# Minibinder variants against the NudC Nudix domain

The target is the Nudix hydrolase domain of the NAD-capped RNA hydrolase NudC from Stutzerimonas stutzeri.

Target sequence: PRLSPSMIVLVTRGDELLLARSPRFAPGVYSTLAGYVEPGESVEQCVAREVREEVGVDIHPPQYIASQGWPFPHSLMLGFHAEYAGGEIVPQPEEIEDARWFHIDNLPALPARQSIARYLIELY

Starting binder sequence: NTIKRNRKVLLEYGAVMGIPEDPEIRKWLGKIYRAIKRGEDLSEYKRIMHEKFPDDPDLHRMLSNLR

All structures and binding changes below are computational predictions, not experimental observations.

## The end of helix 1 and the following loop

With V16N, computed binding goes up, and this variant becomes the parent, the design on which further replacements are made and judged. Asparagine gives up valine's contacts with target F25 and S115, keeps those with P111 and A112, and adds a hydrogen bond to target S31. That polar partner probably explains why an amide suits the site.

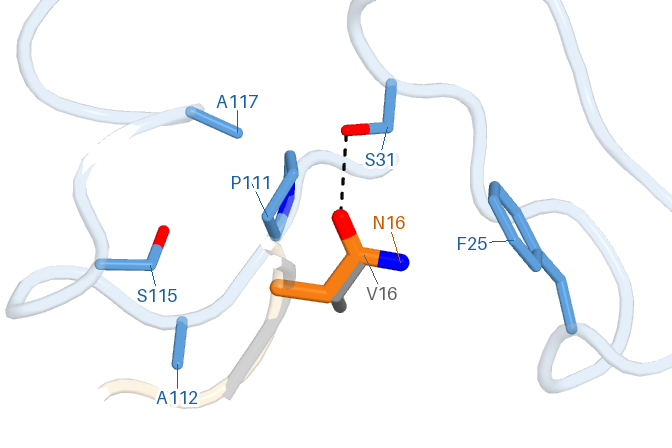
V16N beside target F25, S31, P111 and A112, with the old side chain gray, the new one orange and target residues blue. Each close-up shows one of several predicted models, with close polar atoms joined by dashes; the discussion ignores those that don't recur across predictions.

Y13V + N16F lowers computed binding. Binder position 13 touches target W70 either way, while phenylalanine at 16 trades the hydrogen bond to target S31 for packing against F25, S31 and A117. The missing bond is a plausible cause, but the two replacements cannot be separated.

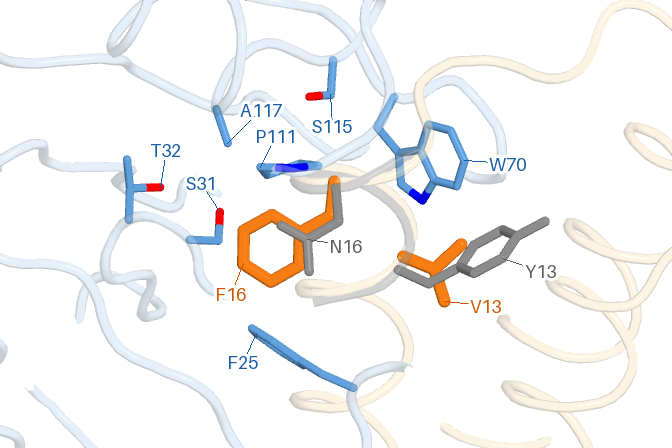
Y13V + N16F with target F25, S31, W70 and P111.

N16Y sends computed binding down sharply. The variant has no reliable modelled placement on the target, so there are no contacts to compare, and the parent keeps N16.

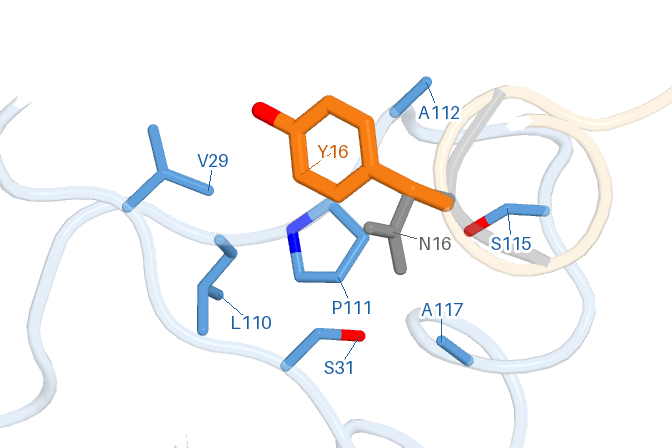
N16Y among target V29, S31, P111 and A112.

Computed binding falls steeply with M17K. In the loop after helix 1, lysine keeps the backbone hydrogen bond to target Q114 but loses methionine's packing against target A112. A charged side chain seems poorly suited to this small nonpolar patch.

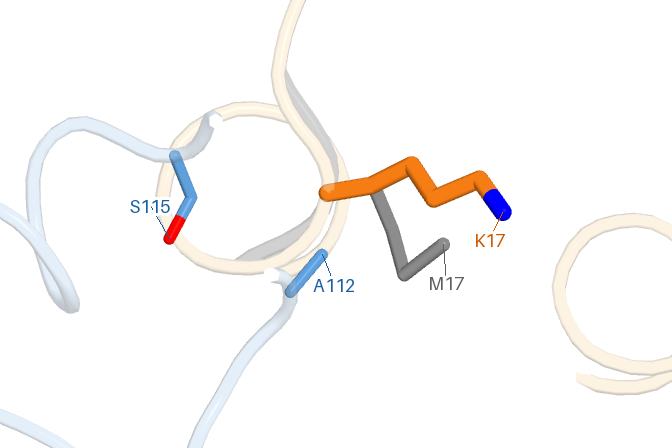
M17K near target A112 and S115.

## Along helix 1 and its surroundings

R5E leaves computed binding about the same. It removes a positive charge close to target R24, but the glutamate finds no lasting partner. The repulsion apparently costs little, and R5 stays in the parent.

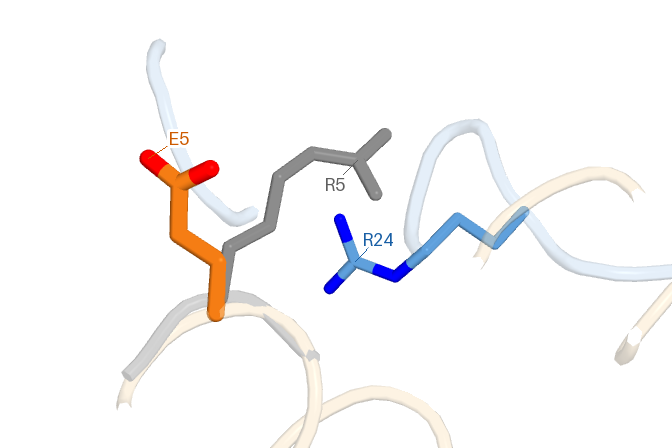
R5E and target R24.

V9I makes no appreciable difference to computed binding and is not kept. Both branched side chains rest against target R24, and the extra carbon reaches nothing new.

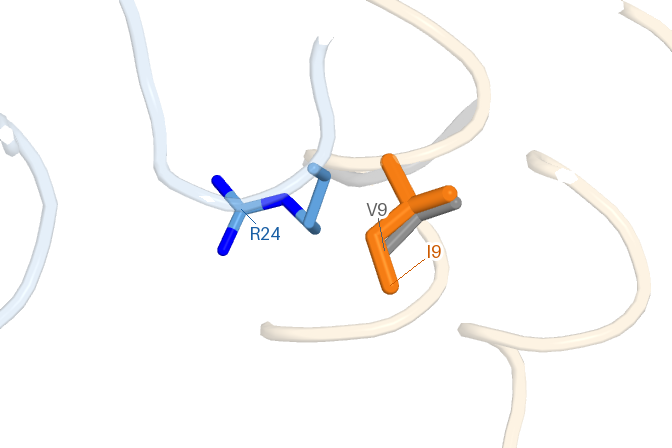
V9I beside target R24.

With L11I, computed binding holds level. Isoleucine still lies against target S6, A34, G35 and Y36 but loses M77, suggesting some tolerance in the shape of this aliphatic contact. The parent retains leucine.

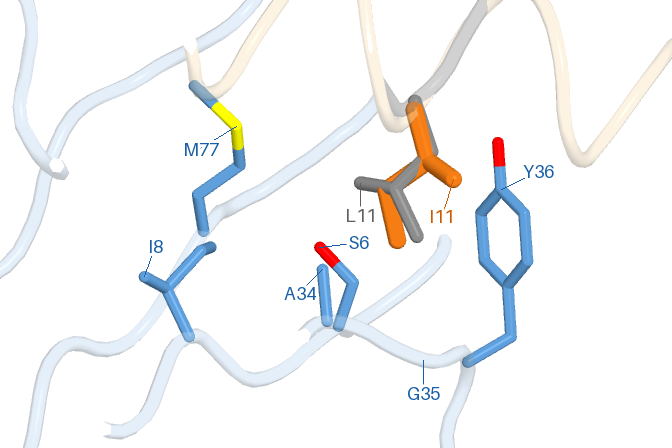
L11I with target S6, A34, G35, Y36 and M77.

R7V + G18W brings a large drop in computed binding. In the parent, R7 packs against target Y36 and makes a backbone hydrogen bond to it, while loop residue G18 grazes target Q68, W70, Q114 and S115. Tryptophan may not fit where glycine sits, but the variant's bound structure is too uncertain to tell, and either replacement could be responsible.

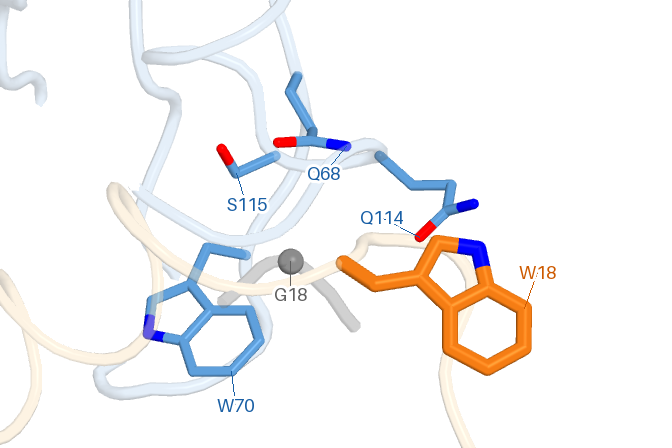
G18W among target Q68, W70, Q114 and S115.

Computed binding goes down with L11W. The indole gains a hydrogen bond to target S6 and contact with I8, but binder R7 loses its hold on target Y36, and binder K8 loses its hydrogen bond to the target A34 backbone. Unlike isoleucine, the bulky ring appears to unsettle its neighbours on helix 1.

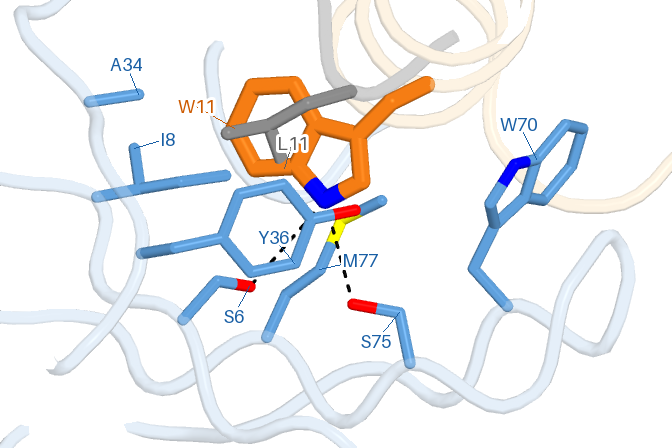
L11W with target S6, I8, A34, Y36 and M77.

R5V + R61K leaves computed binding essentially unchanged and is set aside. Valine removes the like charge near target R24, while lysine on helix 4 only skims target A26, where arginine packs. Several binder contacts with target F72 disappear as others form with Q68, W70 and S4, so gains and losses may cancel.

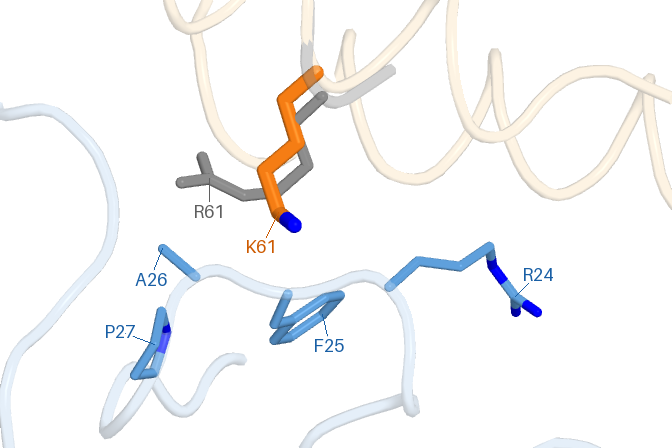
R61K near target R24, F25, A26 and P27.

G14Q raises computed binding and joins V16N in the parent. Glycine hardly reaches target W70 and M77, whereas glutamine packs against W70 and P73 and hydrogen-bonds to target S75. Filling this space seems to outweigh contacts lost at binder A15 and P20, and replacing glycine may also steady the helix.

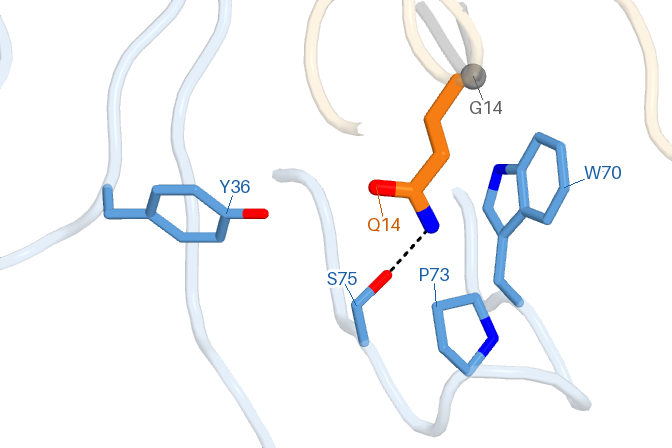
G14Q with target Y36, W70, P73 and S75.

On this parent, N16W takes computed binding down. Tryptophan spreads over target V29, S31, L110 and P111 without the hydrogen bond to S31, and binder M17 loses its packing on target A112. Every aromatic variant at position 16 trails asparagine, which suggests a preference for a compact polar group. Size alone cannot explain why tyrosine costs more than tryptophan.

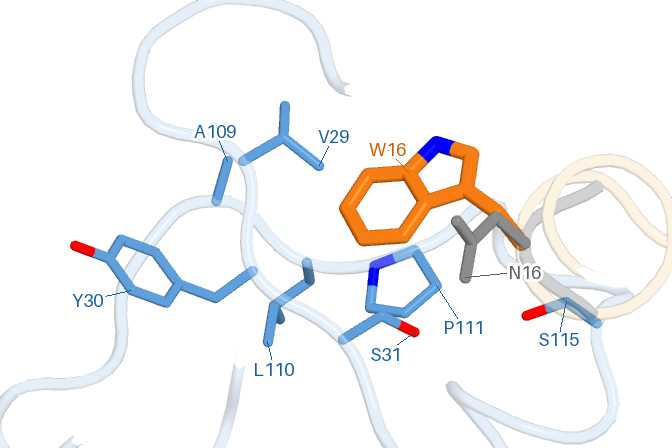
N16W among target V29, S31, L110 and P111.

## Helices 2 and 4 alongside helix 1

R61T reduces computed binding. The short threonine leaves target A26 and only brushes R24, and binder M17 slips off target A112. Lost reach may matter, although the earlier lysine variant also loosens the A26 contact with no net cost, so that contact is an incomplete explanation.

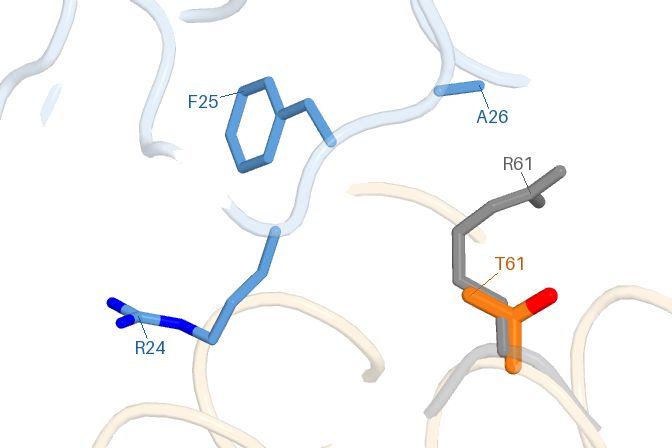
R61T near target R24, F25 and A26.

Computed binding rises with Y33A + K37E, and both replacements enter the parent. Both helix 2 positions give up hydrogen bonds to target S4. Alanine still touches target P73, and glutamate has no stable target partner. These contacts do not explain the gain, and neither replacement can be credited alone.

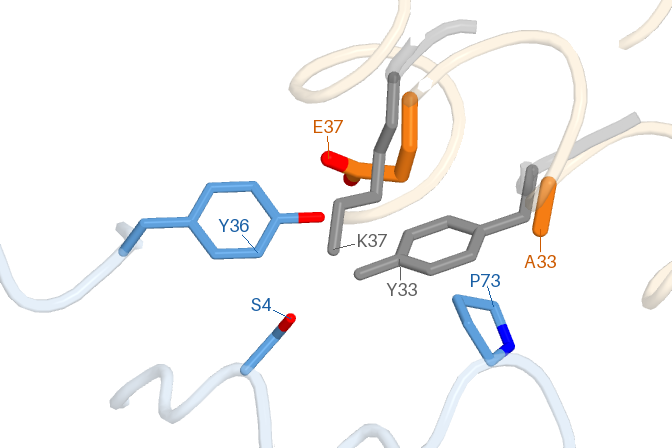
Y33A + K37E with target S4, Y36 and P73.

N65H has little effect on computed binding, so N65 remains. Histidine on helix 4 leans against target R24 much as asparagine does, and the loss of binder R7's backbone hydrogen bond to target Y36 carries no evident penalty.

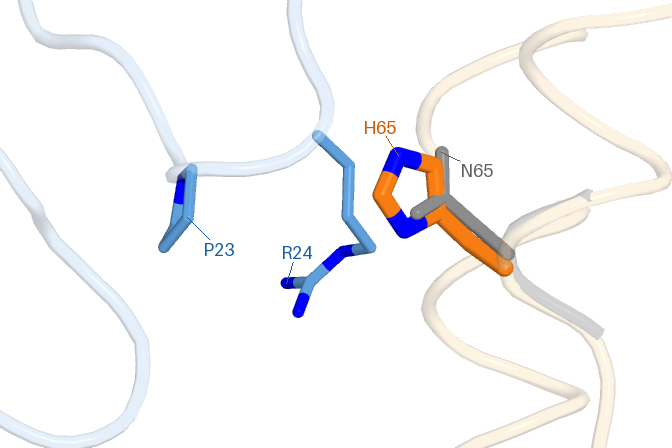
N65H beside target P23 and R24.

After R7K, computed binding is about where it was. Lysine preserves both the packing and the backbone hydrogen bond with target Y36, so either long, basic side chain seems to serve. The parent keeps arginine.

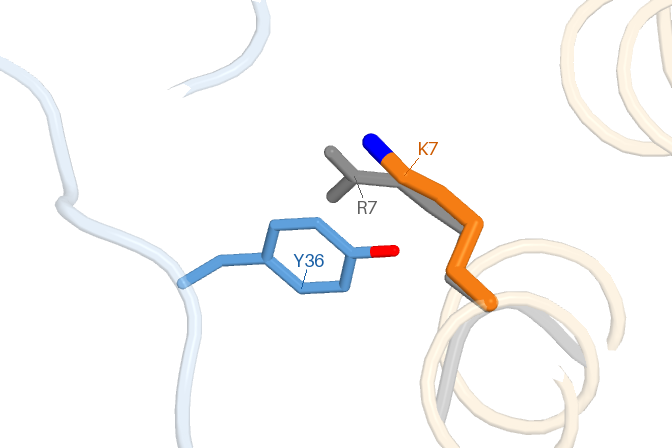
R7K beside target Y36.

E12W + A33S moves computed binding down. Tryptophan on helix 1 packs against target F25, T32 and L33 but forfeits glutamate's salt bridge to R24 and hydrogen bond to S22. Serine keeps alanine's contact with target P73. The lost polar pairing is the likelier cause, though it is not tested separately.

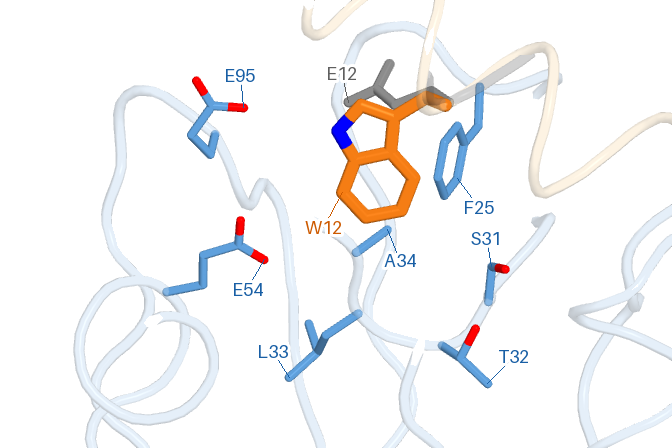
E12W with target F25, T32 and L33.

For L29P + N65D, computed binding goes far down. Proline nearly abandons leucine's contact with target F72 and, lacking a backbone NH, may distort helix 2. Aspartate still packs against target R24, while nearby binder R61 loses target A26. Either replacement could contribute, and neither is kept.

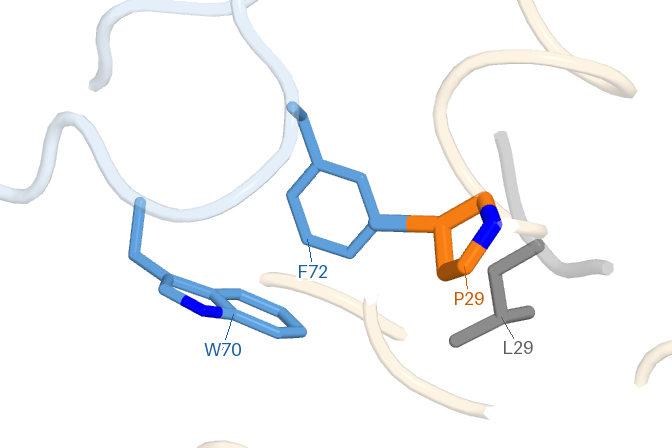
L29P near target W70 and F72.

## The interface as a whole

The best design carries G14Q + V16N + Y33A + K37E. Its computed binding is far above that of the start, and its interface is predicted with confidence.

Final binder sequence: NTIKRNRKVLLEYQANMGIPEDPEIRKWLGKIARAIERGEDLSEYKRIMHEKFPDDPDLHRMLSNLR

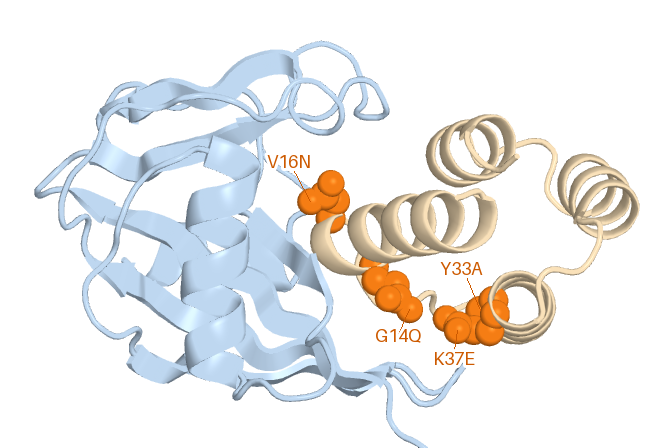
The final complex, with the target pale blue, the binder pale orange and side chains that differ from the start as orange spheres.

The predictions favor an interface built mainly on helix 1, with polar side chains matched to specific partners. Binder K8 forms salt bridges with target E54 and E95, binder E12 pairs with target R24 and S22, and a compact asparagine at 16 bonds to target S31. Between them, they favor leucine or isoleucine at 11 against target A34 to Y36, and glutamine over glycine at 14. That glutamine packs on target W70 in the final model, although its bond to S75 does not persist.

Beyond helix 1, the favored design keeps nonpolar contacts: M17 on target A112, I19 and P20 on target W70, and L29 on target F72. Alanine at 33 and glutamate at 37 are favored as a pair, and a long basic side chain at 61 fares better than threonine. Binder position 5 tolerates varied chemistry, and positions 7, 9 and 65 accept conservative replacements.

The predictions argue against aromatics at binder position 16, tryptophan at 11 and lysine at 17. On the evidence of pairs only, they also disfavor R7V + G18W, E12W + A33S and L29P + N65D. In these variants, extra packing from a large ring does not make up for the interactions it displaces.